Target, a competence protein from Planococcaceae: MELDKHLVLWSLDKRSIYAVAGWYIKPFRSIILTSDGPIYSELKPSEVMQLFCVLHGASYKGREEATRILSNFRFNKKVPVMIASPDVAAFPTCSPSHLDCVWIFNQPMSFVEISETRTLIVFGDGQKLEVSVSVSLLEKQCSRMYSVIGYQMKQK

Starting binder: SKAEEVLEEELNKQPELTEEQKELLKELFKEVKKIGGIKLKERKFRIPFSMILSSKKISQEDFDEIINSAFEALENE

Computed backbone of the complex, before any changes:
């Protein structure tokens, strides 16, 4: 697996990454929403998440396991992950194995209901992103992500 | 196909879209058509479509009209 060095350098600016989702035009397999707009990667979304995690010193799998343990096994599925304490964390909108999964990063954002199953996420700079899940689910996942951040800060 | 023509017509109504963005969205539509059933195709199109247009001032009504028109045409093929 070959890494795109320009994508890697830019995507490591953790304050600029908003979301990671699937993309379907070869050779790209993911689209990444940033403060400078979308960029594309030949890595699949799971591989992008693994890259972010590894560049901060541990694998995605290790961070997923840490979330389960630190939550005292209260968070077991669709778990948020802390990538780089305290600023870089993300949660999935559904199972990471699903093609519709979107990873949402810890950025200033608000949720606007479109319907019971569709939500518009509005980021602090006004950029917008629609996801196929409810406001209630997003609020729950955000709350879980903030708990994970809190657990990590207590472990200092 | 008819659905692709409908998508192009709807995209051309949006003055904020560049020709590059229109071509990218048309190519994305062609690729997602190859995958699964109609509902899965629509969701796989909506998310990246939304990301491409994240900074554009396109109303939710116009966004939905583009998507719904194209996928309604696809469903009727």
């Amino acid at each position: 697996m070959e890494l795109d060095k320009h994508l890697v350098l830019w995507s490591l600016d953790k304050r600029s990454i908003y979301a990671v989702a699937g993309w379907y035009i070869k050779p790209f397999r993911s689209i990444i929403l940033t403060s400078d707009g979308p960029i594309y990667s030949e890595l699949k979304p799971s591989e992008v998440m693994q890259l972010f995690c590894v560049l901060h010193g541990a694998s995605y799998k290790g961070r997923e396991e840490a979330t389960r343990i630190l939550s005292n096994f209260r968070f077991n599925k669709k778990v948020p992950v802390m990538i780089a304490s305290p600023d870089v964390a993300a949660f999935p909108t559904c199972s990471p194995s699903h093609l519709d999964c979107v990873w949402i990063f810890n950025q200033p954002m608000s949720f606007v209901e479109i319907s019971e199953t569709r939500t518009l996420i509005v980021f602090g700079d006004g950029q917008k992103l629609e996801v196929s899940v409810s406001v209630s689910l997003l609020e729950k996942q955000c709350s879980r992500m903030y708990s994970v951040i809190g657990y990590q800060m207590k472990q200092k | 196909s008819k659905a692709e023509e409908v998508l192009e017509e709807e995209l051309n109504k949006q003055p904020e879209l560049t020709e590059e963005q229109k071509e990218l969205l048309k190519e994305l539509f062609k690729e997602v058509k190859k995958i699964g059933g109609i509902k899965l195709k629509e969701r796989k199109f909506r998310i990246p479509f939304s990301m491409i247009l994240s900074s554009k001032k396109i109303s939710q009504e116009d966004f939905d009209e583009i998507i719904n028109s194209a996928f309604e045409a696809l469903e009727n093929e």

All structures and binding outcomes here are computed rather than measured, so any of them may be mistaken.

## Mutant 1: E27K

Glu27, in the binder's second helix, rests against target Ile25. Does E27K disrupt the binder's association with the target?

Prediction: Yes, association is severely disrupted. The mutant has no reliable docked position, so its contacts cannot be read. The charge reversal may bring lysine unfavorably close to target Lys26. The starting design remains the incumbent, the best so far.

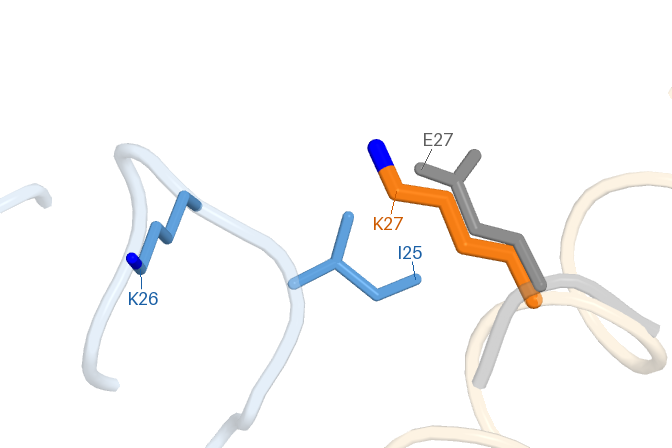
E27K overlaid on the incumbent's pose near target Ile25 and Lys26, with the old side chain gray, the new one orange and target residues blue. Each close-up shows one of several predicted models, with close polar atoms joined by dashes; some don't hold up in repeat predictions, and the text doesn't count them.

## Mutant 2: L24I

Binder Leu24, also in helix 2, packs against target Trp23. What's the binding outcome of L24I?

Prediction: A large reduction, with no trustworthy complex. Isoleucine is just as hydrophobic but branches closer to the backbone, which may suit both the helix and the tryptophan less well. Leucine stays.

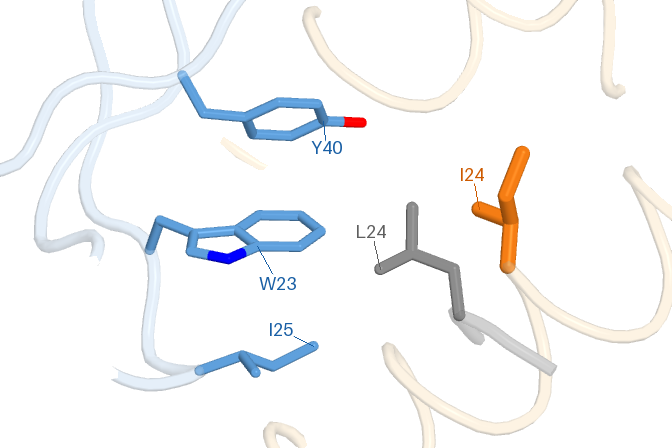
L24I overlaid near target Trp23, Ile25 and Tyr40.

## Mutant 3: S55N

Ser55, in the binder loop after helix 3, only grazes target Gln127. Does S55N improve complementarity at the interface?

Prediction: No, binding worsens greatly, and the binder's placement becomes uncertain. So faint a contact does not explain the loss, though serine may help shape the loop. The incumbent is unchanged.

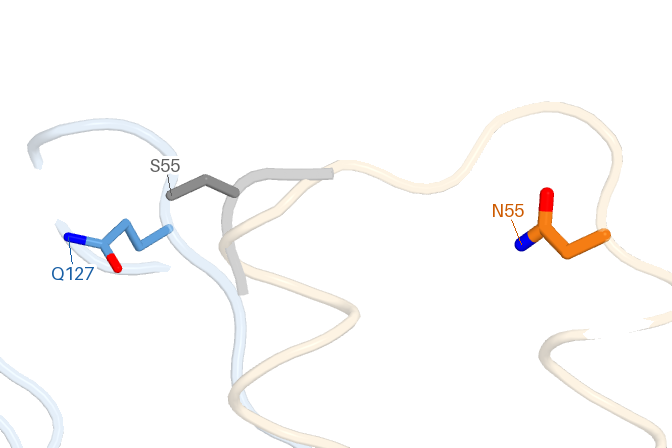
S55N overlaid beside target Gln127.

## Mutant 4: L24H and L28Y

In binder helix 2, Leu24 touches target Trp23, while Leu28 lies against Trp23, Tyr24 and Ile25. Do L24H and L28Y together disrupt association?

Prediction: Yes, severely, and no dependable binding mode emerges. Two rings bearing polar groups probably fit this hydrophobic loop less well than two leucines, but their effects cannot be separated. Neither is kept.

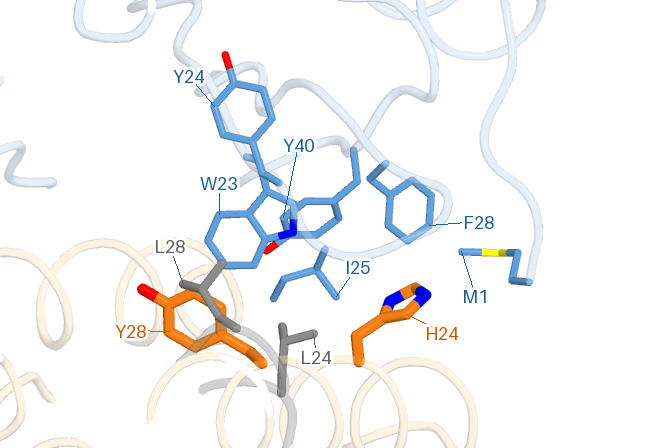
L24H and L28Y with target residues including Trp23, Tyr24, Ile25 and Tyr40.

## Mutant 5: L40K and R46E

In binder helix 3, Leu40 brushes target Asp100. Arg46 forms a salt bridge with target Glu130 and sits near the like-charged target Arg118. What's the binding outcome of L40K with R46E?

Prediction: A large reduction, without a settled pose. Glutamate would face the negative Glu130, a plausible source of repulsion, although the new lysine could also contribute. The pair is dropped.

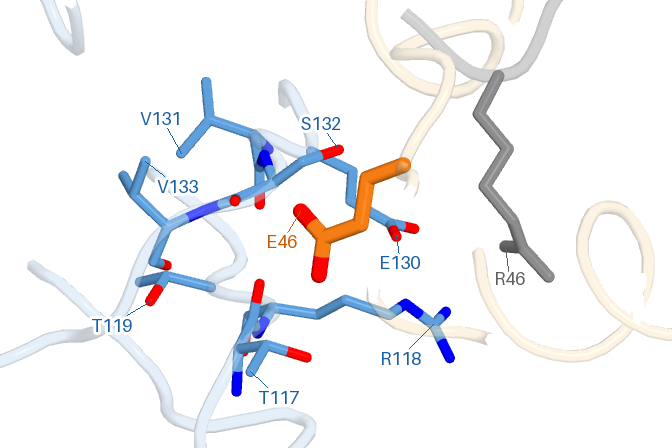
R46E overlaid near target Arg118, Glu130 and Ser132.

## Mutant 6: I35K

Ile35, in the binder loop after helix 2, packs against target Tyr24. Does I35K improve complementarity?

Prediction: Yes, binding improves. Lys35 has no steady target contact, but elsewhere binder Lys56 gains a backbone hydrogen bond to target Lys128. A charged side chain may suit this loop better, or let the binder settle differently; the local contacts do not explain the gain. This mutant becomes the incumbent.

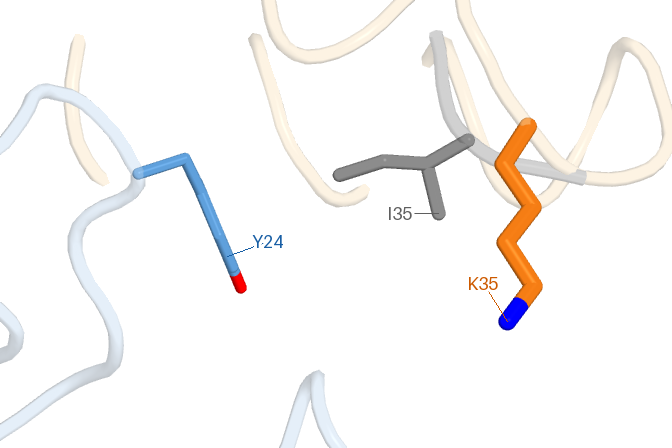
I35K beside target Tyr24.

## Mutant 7: I58L

Binder Ile58, in the loop before helix 4, makes only glancing contact with target Lys128. Does I58L disrupt association?

Prediction: Yes, association is badly disrupted. Leucine still grazes Lys128, but binder Leu28 and Val32 lose their packing against target Tyr24, and the new Lys56 hydrogen bond disappears. Such scattered losses suggest that the shape of Ile58 helps organize the binder itself. Isoleucine is retained.

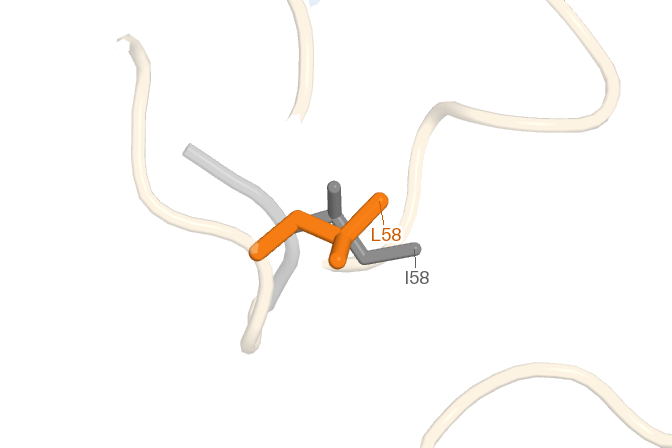
I58L with the earlier binder laid onto the new pose and no target residue near enough to draw.

## Mutant 8: D64Y

Asp64, in binder helix 4, forms a salt bridge with target Arg118 and lies near the like-charged target Glu130. What's the binding outcome of D64Y?

Prediction: A large reduction, and the complex can no longer be modelled with confidence. Tyrosine removes the negative charge that pairs with Arg118, which probably outweighs any relief of repulsion from Glu130. The incumbent stands.

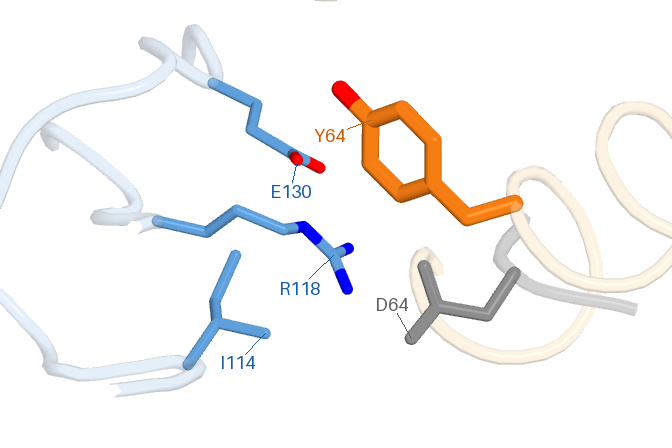
D64Y overlaid near target Ile114, Arg118 and Glu130.

## Mutant 9: I58D

Binder Ile58 again has just its faint contact with target Lys128. Does I58D improve complementarity?

Prediction: No, binding worsens sharply, with no credible docking arrangement. Aspartate could in principle attract the lysine, but no benefit appears. Together with I58L, this suggests that the loop needs isoleucine's particular hydrophobic shape, so it stays.

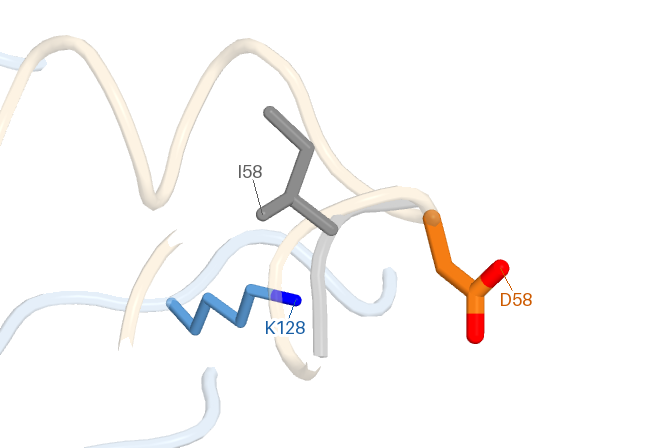
I58D overlaid beside target Lys128.

## Mutant 10: R46Y

In the incumbent, binder Arg46 both packs against target Glu130 and forms a salt bridge with it, close to target Arg118. Does R46Y disrupt association?

Prediction: Yes, severely, leaving the pose unresolved. This time position 46 changes alone, so the loss can be assigned to it. A rigid, neutral ring seems a poor stand-in for a long, flexible, positive side chain beside Glu130. Arginine is kept.

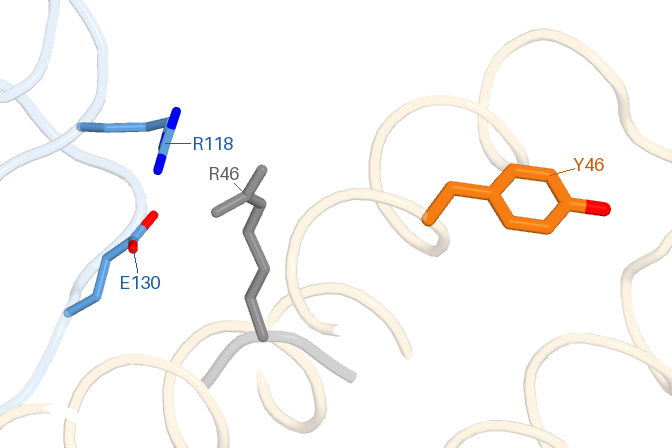
R46Y overlaid near target Arg118 and Glu130.

## Mutant 11: F63T

Phe63, in binder helix 4, lightly touches target Glu130. What's the binding outcome of F63T?

Prediction: An improvement. Threonine makes no lasting contact with the target, while binder Met51 adds target Ile32 to its packing partners. Removing the bulky ring may let helix 3 seat a little differently on the target's strands, an indirect effect. The new incumbent carries I35K and F63T.

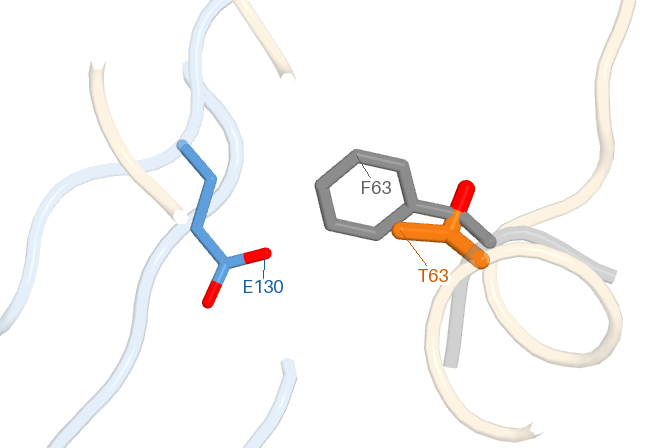
F63T beside target Glu130.

## Mutant 12: R46A and M51Q

Binder Arg46 pairs with target Glu130. Further along helix 3, Met51 nestles among target Ala19, Ala21, Ile31, Ile32, Leu33 and Leu129. Do R46A and M51Q improve complementarity?

Prediction: No, binding is much worse, and no convincing complex forms. Alanine cannot reach as arginine does, and glutamine would put a polar amide into a hydrophobic patch. Either could account for the loss, and both are discarded.

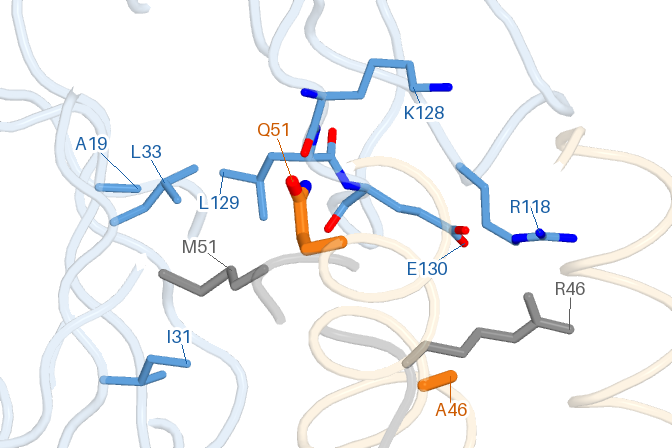
R46A and M51Q overlaid near target Ala19, Ile31, Leu33, Arg118, Leu129 and Glu130.

## Mutant 13: S50T and T63V

Ser50, in binder helix 3, packs against target Leu129 and Glu130 and hydrogen-bonds to the Glu130 backbone. Binder Thr63 has no persistent target contact. Do S50T and T63V disrupt association?

Prediction: Yes, association is greatly weakened and the binding mode is uncertain. Threonine keeps a hydroxyl, but its extra methyl may crowd the close approach to the target strand. Valine at 63 could also be responsible. Neither is carried forward.

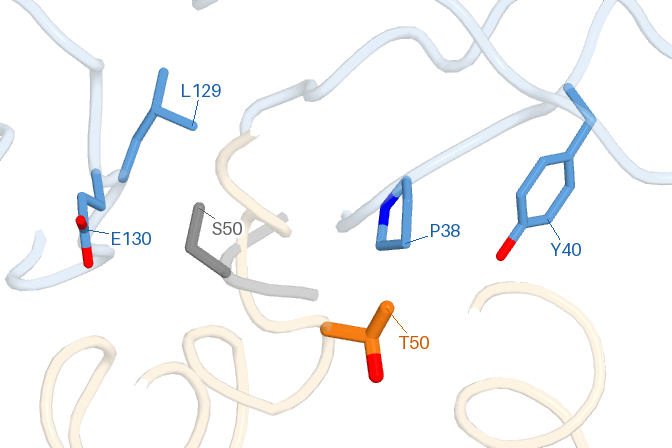
S50T overlaid near target Pro38, Tyr40, Leu129 and Glu130.

## Mutant 14: D64N

Binder Asp64 still holds its salt bridge to target Arg118, near target Glu130. What's the binding outcome of D64N?

Prediction: A large reduction. Asparagine hydrogen-bonds to Arg118 but cannot form the salt bridge. Binder Pro48 gains packing with target Ile31, and binder Ser54 adds contacts with target Lys128, yet Met51 loses target Ala19, Ala21 and Ile32. Since both tyrosine and the similarly sized asparagine fare badly here, the negative charge is probably what matters. Aspartate stays.

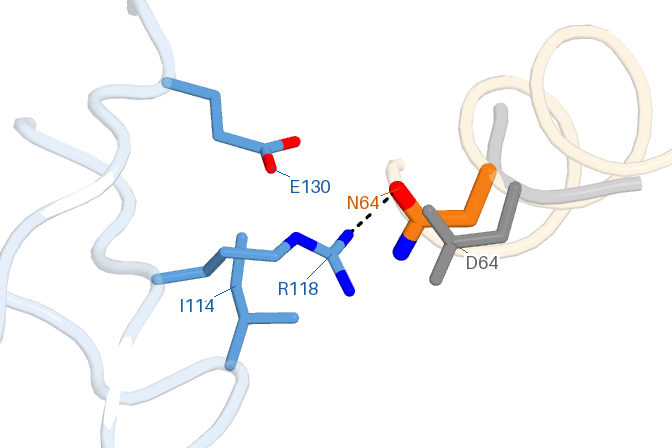
D64N with target Ile114, Arg118 and Glu130.

## Mutant 15: M51F and S54N

Binder Met51 fills the hydrophobic patch around target Ile31, Leu33 and Leu129. Ser54, in the following loop, touches target Leu33, hydrogen-bonds to Gln127 and makes a backbone-to-backbone hydrogen bond with Lys128. Do M51F and S54N improve complementarity?

Prediction: No, binding worsens greatly, and the binder cannot be placed reliably. A rigid phenyl ring may fit the patch less well than flexible methionine, and asparagine may disturb the backbone pairing. The blame cannot be divided, and the incumbent holds.

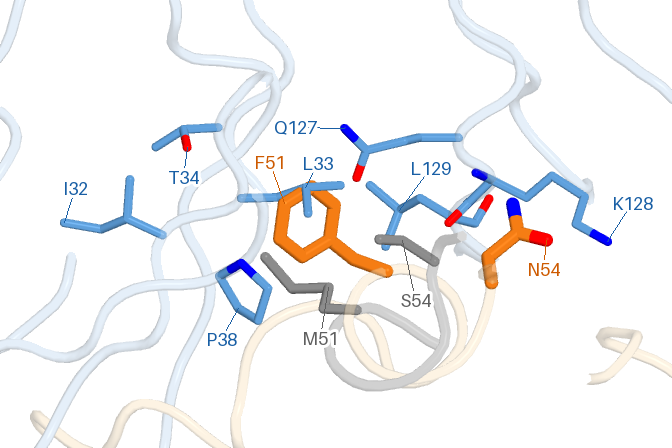
M51F and S54N overlaid near target Ile32, Leu33, Gln127, Lys128 and Leu129.

## Mutant 16: K44L and P48N

In binder helix 3, Lys44 lies against target Tyr24 and Leu99, and Pro48 against target Trp23. Do K44L and P48N disrupt association?

Prediction: No, association is promoted. Leu44 keeps both contacts and adds target Asp100. Asn48 stays against Trp23 and hydrogen-bonds to the backbone of target Gly22. Leucine plausibly suits its nonpolar neighbors, while asparagine adds a polar anchor and removes a proline from the helix, but neither can be credited alone.

Other contacts shift too. Binder Lys35 now reaches target Tyr24 as Leu28 leaves it. Arg46 trades its salt bridge for packing against target Arg118 and Glu130, and binder Gln60 loses its hydrogen bond to Glu130. The Arg46 salt bridge therefore appears dispensable in this setting. Both substitutions join the incumbent.

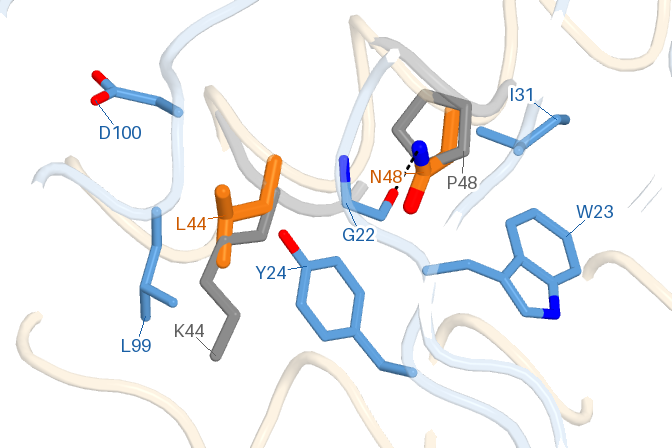
K44L and P48N with target Gly22, Trp23, Tyr24, Ile31, Leu99 and Asp100.

## Mutant 17: L24Y and S54N

Binder Leu24 packs against target Trp23. Binder Ser54 contacts target Leu33 and Gln127 and pairs its backbone with that of Lys128. What's the binding outcome of L24Y with S54N?

Prediction: A large reduction. The new tyrosine loses Trp23 and only skims target Ile25 and Tyr40. Asn54 keeps the Leu33 and Gln127 contacts and hydrogen-bonds to the Lys128 backbone, though no longer backbone to backbone. Lost tryptophan packing would fit the other results at position 24, but S54N also appears only in poorer mutants and may share the blame. Both are rejected.

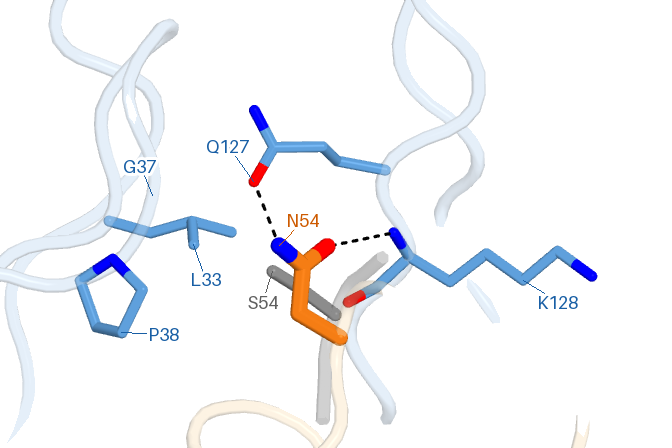
S54N with target Leu33, Pro38, Gln127 and Lys128.

## Mutant 18: E31Y

Glu31, in binder helix 2, rests on target Tyr24 and Ile25. Does E31Y improve complementarity?

Prediction: No, binding is essentially unchanged. Tyrosine packs against the same two residues, suggesting that this position supplies contact surface and does not need its charge. The incumbent keeps glutamate.

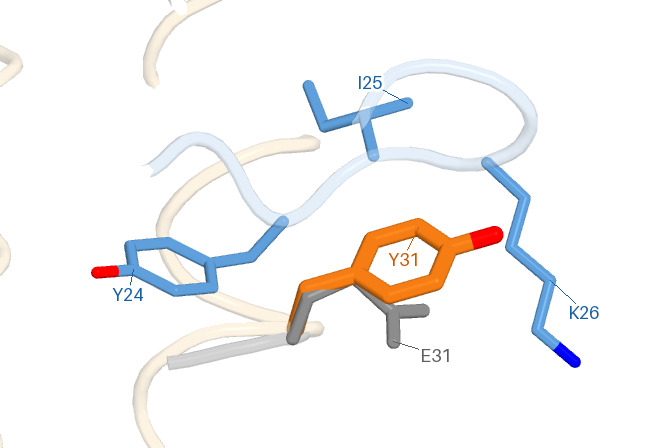
E31Y with target Tyr24, Ile25 and Lys26.

## What the predictions favor

The best design carries I35K, K44L, P48N and F63T. It has a confidently modelled interface and is predicted to bind far better than the starting binder.

Final sequence: SKAEEVLEEELNKQPELTEEQKELLKELFKEVKKKGGIKLKERLFRINFSMILSSKKISQEDTDEIINSAFEALENE

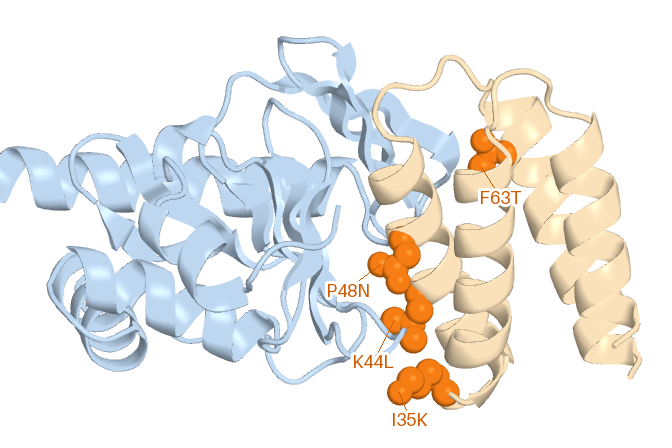
The final complex, with the target pale blue, the binder pale orange and side chains that differ from the start shown as orange spheres.

Against the target's Trp23, Tyr24 and Ile25 loop, the predictions favor aliphatic packing from binder Leu24, Leu28, Val32 and Ile52, with glutamate at 27. Position 31 accepts glutamate or tyrosine. Leu44 and Asn48, favored as a pair, add nonpolar contact with target Tyr24 and Leu99 and a hydrogen bond to the Gly22 backbone. Nearby, binder Arg43 and Ile47 engage target Asp100.

On the target's strands, the modelled interface rests on flexible, hydrophobic Met51, flanked by small serines at 50 and 54 that hydrogen-bond to the target backbone. These three were changed only in double mutants, so their individual importance is less certain. Around target Arg118 and Glu130, the predictions favor a long arginine at binder position 46 and a negative charge at 64.

At the margins, lysine at 35 and threonine at 63 are preferred to the original hydrophobic residues, while Ser55 and Ile58 are best left alone despite their faint contacts. The changes to avoid are charge reversal at 27, neutralizing 64, a ring at 46, and replacing the leucine at 24 or the isoleucine at 58, where even an isomer is predicted to bind far worse.